Mutating a minibinder against a STAS/SEC14 domain-containing protein

The target is a STAS/SEC14 domain-containing protein from Bacteroidota.

Target sequence, possibly a single domain of the protein: MNLYKNEFKNFDGMIYLNDEKVCIIYLKQKTTAYIAVEGFVDSATVRKLMMKTVELCSKMNVKSLLVDSSKLEVLRDEDVKWILQEVYPRFKLLPLKKIAYIKPGNTFGEISMKKLIPKNTSREFKQFSCIEEAEKWTYKSFNKINSSL

Starting minibinder sequence: MTPKERNREDGARWAIGAARRALRDGNRKIMEAAASAFNRAIATLPPSVRRRQIGRFRRVYRRFLRS

Computed backbone of the complex, before any changes:
């Protein structure tokens, strides 16, 4: 993925993974991991993305995850199943509070990502049509409780 | 063929598979989505590979139009 053209080039972010079709950027000031996936990705690539995301979220005590699937064409069904079975239980063990999905702009990508939203109505998972709304929702939890109590 | 070239051709093959499923199911919405995905997948293929994949997709799509 070409990070020079990435919308996050103005953030002071750490590049944790940068491959042709996937990337991970750690946004320290927001305690947020941004991950992106685009096009037709093979199983090795998407599984590497997800395990590296778990690794980052553990290492840096990440609070929020932005999943930018806006340019995703499709995920293979076996990879969707693998993510639900192997990755999501690991996310539950982390202090990760919010996951925002940015919806693909095409039918098969949208179907793939819909399968990754569990049937539960957990407020930890929310889907958006644009990155601006996803960021707004993700960052609003930075309001602090008054410590005088 | 390099792994990168195989991966790009895999997208075209996946889209043809989706079109074949849409043909079996009579699903116009999915067929049009498969055509769009196919066009994006072939955009970076070498000309000879692209022509071959276009021929494969057209055969499925023509059957759909007749059904």

All structures and binding changes described here are computational predictions, not measurements.

The starting sequence is the first working design, and the first variant introduces p.Ala18Leu in its helix 1, where Ala18 rests against target Phe108. The variant is predicted to bind far worse, and it cannot be placed reliably on the target. Leucine probably needs more room than the aromatic ring leaves.

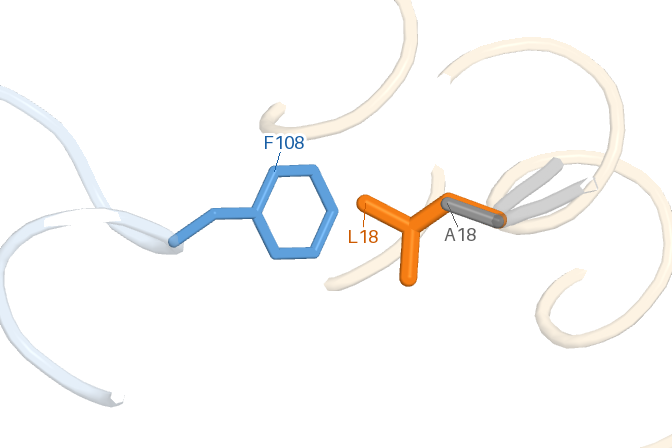
The p.Ala18Leu variant is overlaid on the earlier pose near target Phe108, with the old side chain gray, the new one orange and the target blue. Each close-up shows one of several predicted models, with close polar atoms joined by dashes; the text counts only contacts that most of the models share.

In binder helix 2, p.Ala33Leu replaces an alanine that touches Thr107 and Phe108, both in a target helix. This variant ranks far lower, and its binding position is uncertain. The likely reading is that a methyl group lets the two helices approach more closely than a longer side chain does.

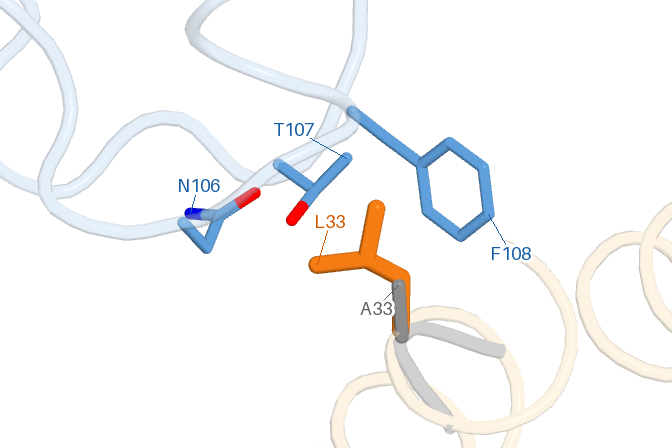
The p.Ala33Leu variant is overlaid on the earlier pose beside target Asn106, Thr107 and Phe108.

Binder Arg40, also in helix 2, lies against target Glu73 and forms a salt bridge with it. The mutation p.Arg40Gln is predicted to be strongly deleterious, and no dependable complex emerges. Glutamine can donate hydrogen bonds but is neutral, so the loss of charge pairing is a plausible cause.

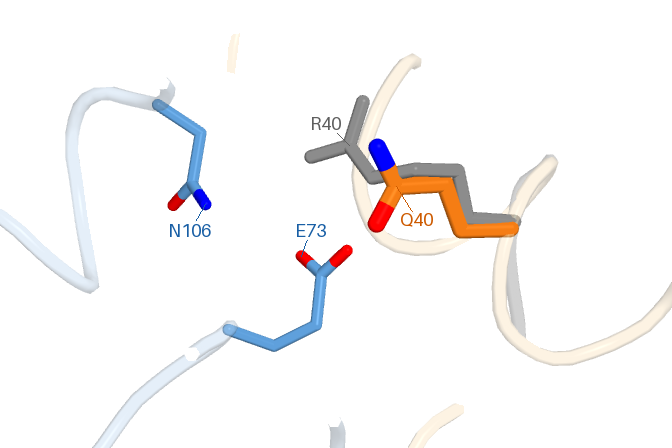
The p.Arg40Gln variant is superimposed on the earlier pose with target Glu73 and Asn106.

The mutation p.Trp14Phe shrinks an aromatic side chain in binder helix 1 that contacts target Val74 and Phe108. The variant is a poorer predicted binder, with no trustworthy placement. In this working design, the broad tryptophan ring may supply contact that the rest of the interface cannot spare.

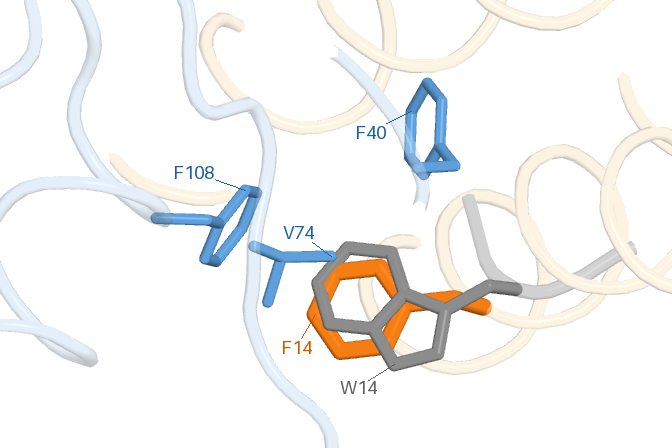
The p.Trp14Phe site is shown with target Phe40, Val74 and Phe108.

Ala41 in binder helix 2 meets Phe40 in a target loop, and p.Ala41Val gives it a branched side chain. The result ranks far lower. Its contacts cannot be read with confidence, but valine may crowd the ring, and it also suits a helix less well than alanine.

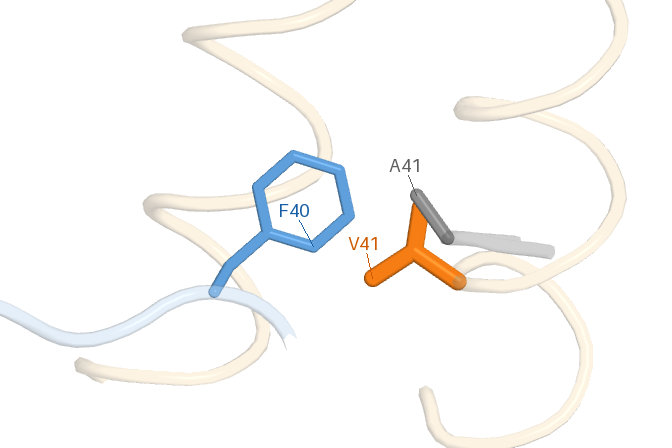
The p.Ala41Val site appears next to target Phe40.

In binder helix 1, p.Asn7Asp alters a residue that hydrogen-bonds to the backbone of target Phe40. The variant is predicted to bind worse, and its arrangement on the target is unresolved. Aspartate has nearly the shape of asparagine but lacks the amide hydrogen-bond donor, which this backbone contact may require.

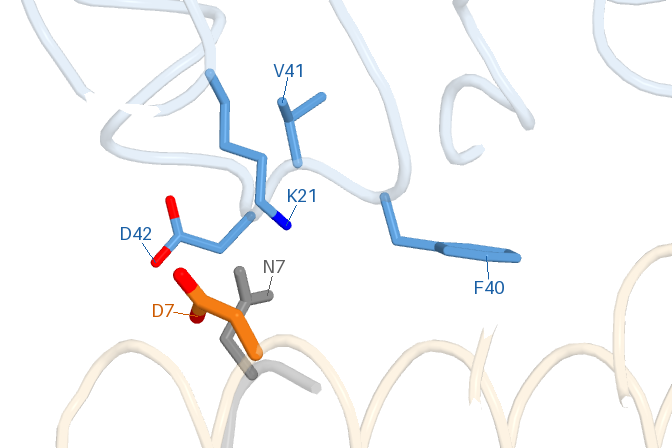
The p.Asn7Asp site is drawn with target Lys21, Phe40, Val41 and Asp42.

The mutation p.Arg40Asn puts a short amide in place of the binder arginine paired with target Glu73. This is a far poorer predicted binder, again without a reliable complex. Both neutral amides give a similar outcome, suggesting that polarity cannot substitute for the charge and reach of arginine.

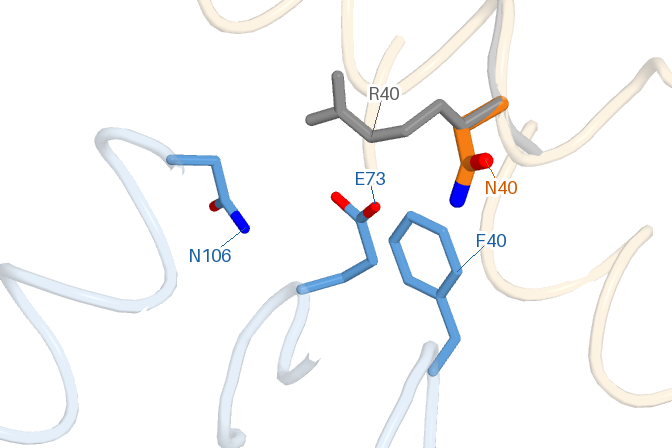
The p.Arg40Asn variant is overlaid on the earlier pose with target Phe40, Glu73 and Asn106.

Near the start of binder helix 1, Lys4 forms a salt bridge with Glu20 in a target loop. Reversing its charge with p.Lys4Asp is predicted to be deleterious. The binding geometry is uncertain, but aspartate would be expected to repel the glutamate that lysine attracts.

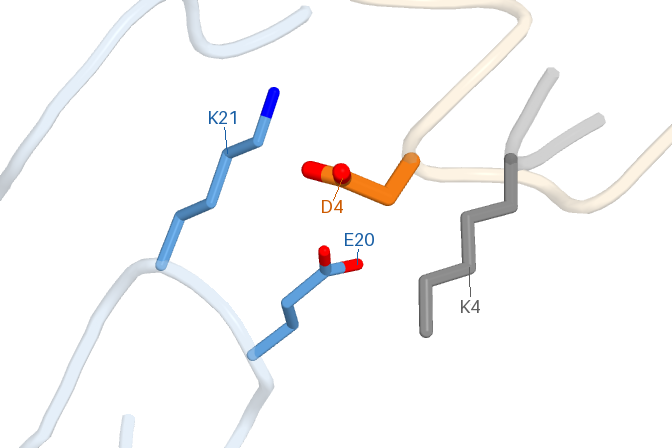
The p.Lys4Asp variant is superimposed on the earlier pose near target Glu20 and Lys21.

The mutation p.Ile30His changes a residue of binder helix 2 that leans on target Phe108. The variant ranks lower and has no well-defined placement. The more polar histidine is probably a poorer partner for the phenyl ring than the hydrocarbon side chain of isoleucine.

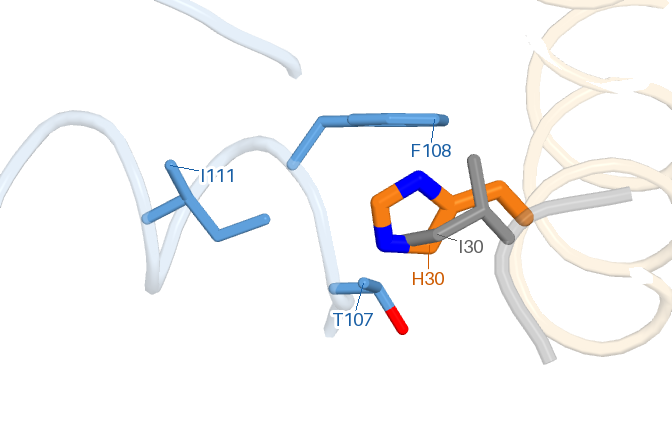
The p.Ile30His site is shown with target Thr107, Phe108 and Ile111.

Gly11 in binder helix 1 only grazes target Phe40, and p.Gly11Phe places an aromatic ring there. The variant is predicted to bind far better and becomes the working design. Phe11 contacts the target loop residues Phe40, Val41, Val74 and Arg76. Binder Asn7 also gains a hydrogen bond to target Arg76, while binder Arg8 and Arg40 now lie against target Phe40. The ring appears to fill vacant, largely hydrophobic space, and replacing a flexible glycine may also steady the helix.

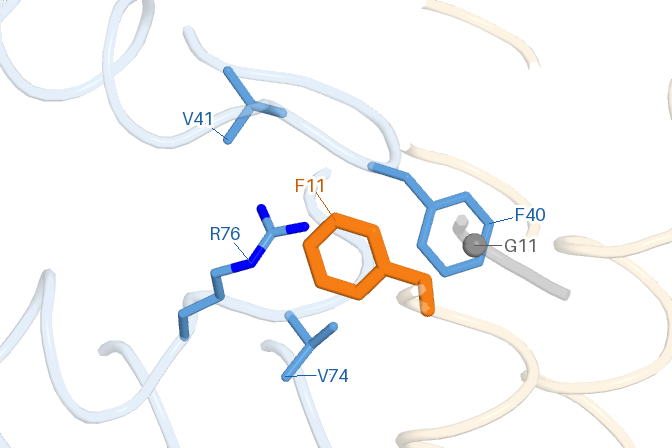
The p.Gly11Phe site is shown among target Phe40, Val41, Val74 and Arg76.

With Phe11 carried forward, p.Ala33Leu again replaces the binder alanine facing target Thr107 and Phe108. It ranks far below the working design. Leucine touches both residues, but binder Ala18 loses its contact with target Phe108. The extra bulk seems to disturb the fit of neighboring side chains around that ring.

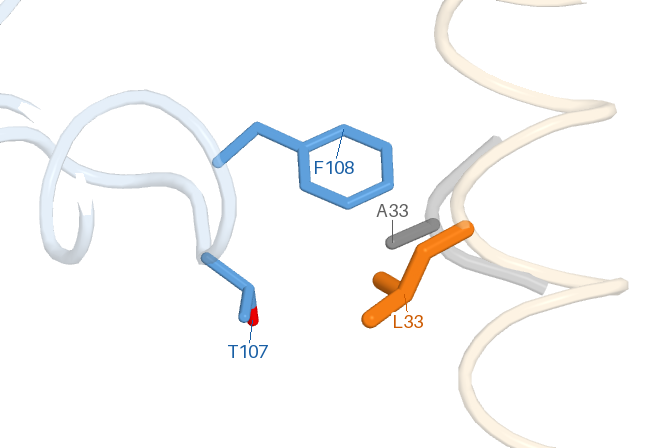
The p.Ala33Leu site appears with target Thr107 and Phe108.

The mutation p.Trp14Phe is also applied to the Phe11 design, where the binder tryptophan touches target Val74 and Phe108. It is predicted to be roughly neutral, and Trp14 stays. Phenylalanine preserves both contacts. Perhaps the smaller ring suffices once Phe11 supports the interface nearby, which illustrates how a mutation's effect can depend on the surrounding sequence.

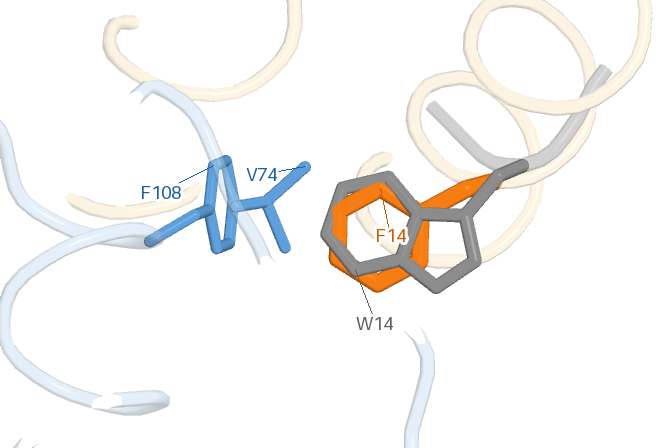
The p.Trp14Phe site is drawn beside target Val74 and Phe108.

Next, p.Trp14Ile puts a branched aliphatic residue at that same contact with target Val74 and Phe108. The variant is predicted to bind worse. Ile14 loses both partners and merely brushes target Arg76. Hydrophobicity alone seems insufficient here, and the reach of an aromatic ring probably matters.

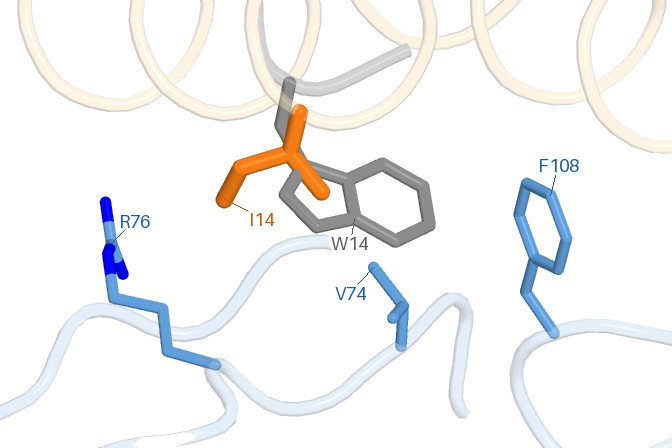
The p.Trp14Ile site is shown with target Val74, Arg76 and Phe108.

The mutation p.Ile30Val trims one carbon from the binder isoleucine adjoining target Phe108. This variant is a poorer predicted binder. Valine still touches Phe108, so the contacts do not explain the difference, although it may cover the ring less fully.

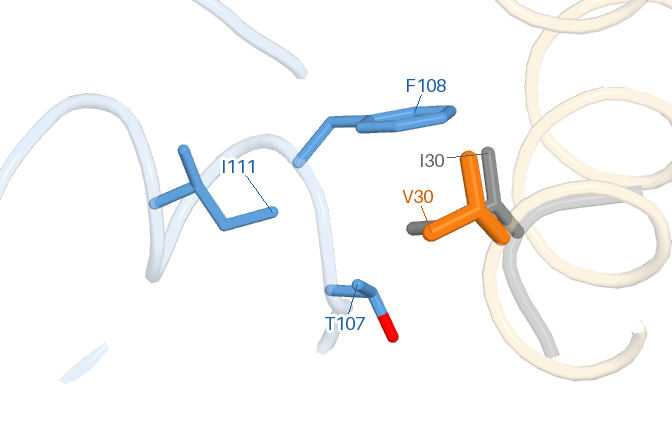
The p.Ile30Val site appears with target Thr107, Phe108 and Ile111.

Arg8 in binder helix 1 lies against target Phe40 and close to the positively charged target Lys21. The variant carrying p.Arg8Asn ranks higher and becomes the working design. Asn8 makes only glancing contact with Phe40. Relief of repulsion between like charges probably outweighs the lost packing, so less contact need not mean poorer predicted binding.

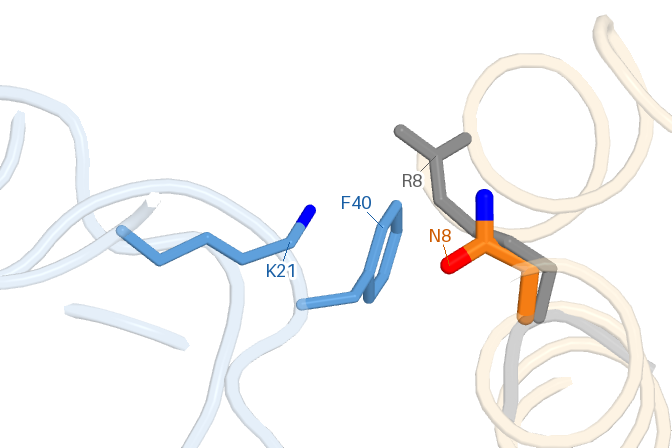
The p.Arg8Asn site is shown near target Lys21 and Phe40.

In the design carrying Asn8 and Phe11, p.Ala33Glu replaces the binder alanine at target Thr107 and Phe108 with an acidic residue. It is predicted to be strongly deleterious. Yet Glu33 keeps both contacts and hydrogen-bonds to the backbone and side chain of Thr107, which binder Ile30 now touches too. These gains do not account for the result. Fitting a larger, charged group into a tight space and stripping away its water may cost more than the bonds return.

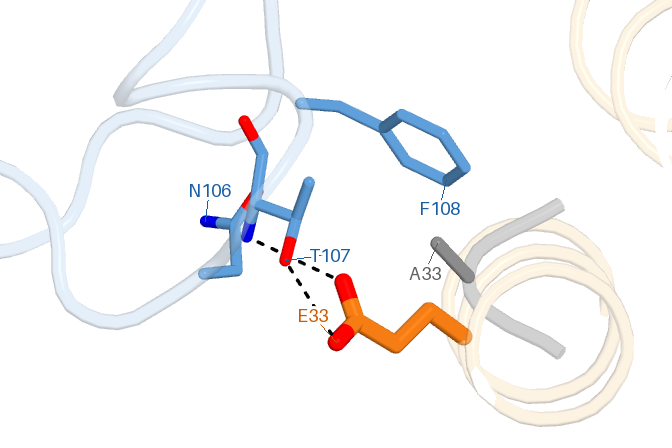
The p.Ala33Glu site is drawn with target Asn106, Thr107 and Phe108.

The mutation p.Lys4Arg exchanges the binder lysine, which lies along target Glu20 and pairs with its charge, for another basic residue. The variant ranks about the same, and Lys4 is retained. Arginine keeps the salt bridge without the close packing. Together with the aspartate result, this suggests that positive charge matters more here than exact shape.

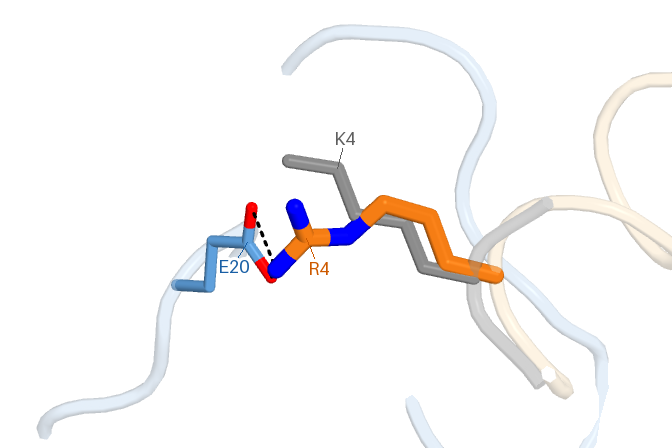
The p.Lys4Arg site appears beside target Glu20.

Binder Asn8 has only a light contact with target Phe40, and p.Asn8Trp puts a large aromatic residue in its place. The variant is predicted to bind far worse. Trp8 finds no consistent partner on the target. Binder Asn7 loses its contact with target Asp42 and its hydrogen bond to target Arg76, and binder Phe11 also parts from Arg76. New contacts, from binder Phe11 to target Glu73 and from binder Trp14 to target Phe40, apparently do not compensate. The bulky ring may shift how helix 1 sits.

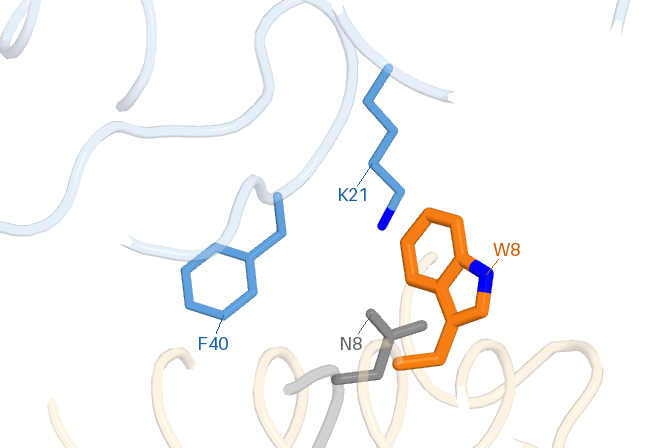
The p.Asn8Trp site is shown with target Lys21 and Phe40.

The mutation p.Arg40Gln is applied to the current working design, where binder Arg40 touches target Phe40 and forms a salt bridge with target Glu73. The variant ranks far lower. Gln40 still touches Glu73 but loses the salt bridge and the Phe40 contact. Binder Phe11 trades target Val74 and Arg76 for Glu73, while target Phe40 loses binder Ala41 and gains binder Trp14. As every neutral replacement tried fares badly, the charge pair probably helps hold the surrounding interface in position.

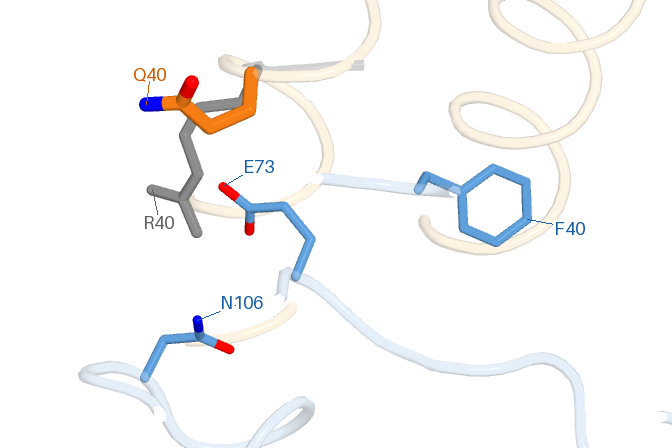
The p.Arg40Gln site is drawn with target Phe40, Glu73 and Asn106.

The best design overall combines p.Gly11Phe and p.Arg8Asn. It is a far better predicted binder than the starting design, and its interface is modelled with confidence.

Final sequence: MTPKERNNEDFARWAIGAARRALRDGNRKIMEAAASAFNRAIATLPPSVRRRQIGRFRRVYRRFLRS

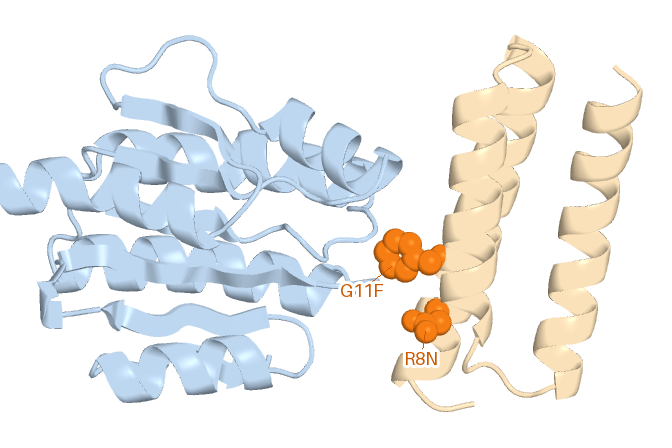
The whole final complex shows the target in pale blue and the binder in pale orange, with the side chains from p.Arg8Asn and p.Gly11Phe as orange spheres.

Against this target, the predictions favor a binder that covers two hydrophobic patches. At the loop patch around target Phe40 and Val74, binder Phe11 brings the largest gain and also reaches target Arg76. Binder position 14 links Val74 to the helical patch at target Phe108 and does best with an aromatic ring: tryptophan, or phenylalanine when Phe11 is present. Binder Ile30 suits Phe108 better than valine or histidine does.

Close to the target's rings, the predictions favor small side chains, with alanine at binder positions 18, 33 and 41. Binder Ala34 and Ala37 also touch target Phe108 but are untested. The favored polar contacts are binder Arg40 with target Glu73, lysine or arginine at binder position 4 with target Glu20, and the binder Asn7 amide with the target Phe40 backbone and Arg76. At binder position 8, near target Lys21, a modest neutral residue such as asparagine ranks above arginine or tryptophan. The changes to avoid, by these predictions, are enlarging the tested alanines, even to gain hydrogen bonds, removing either salt bridge, and placing like charges side by side across the interface.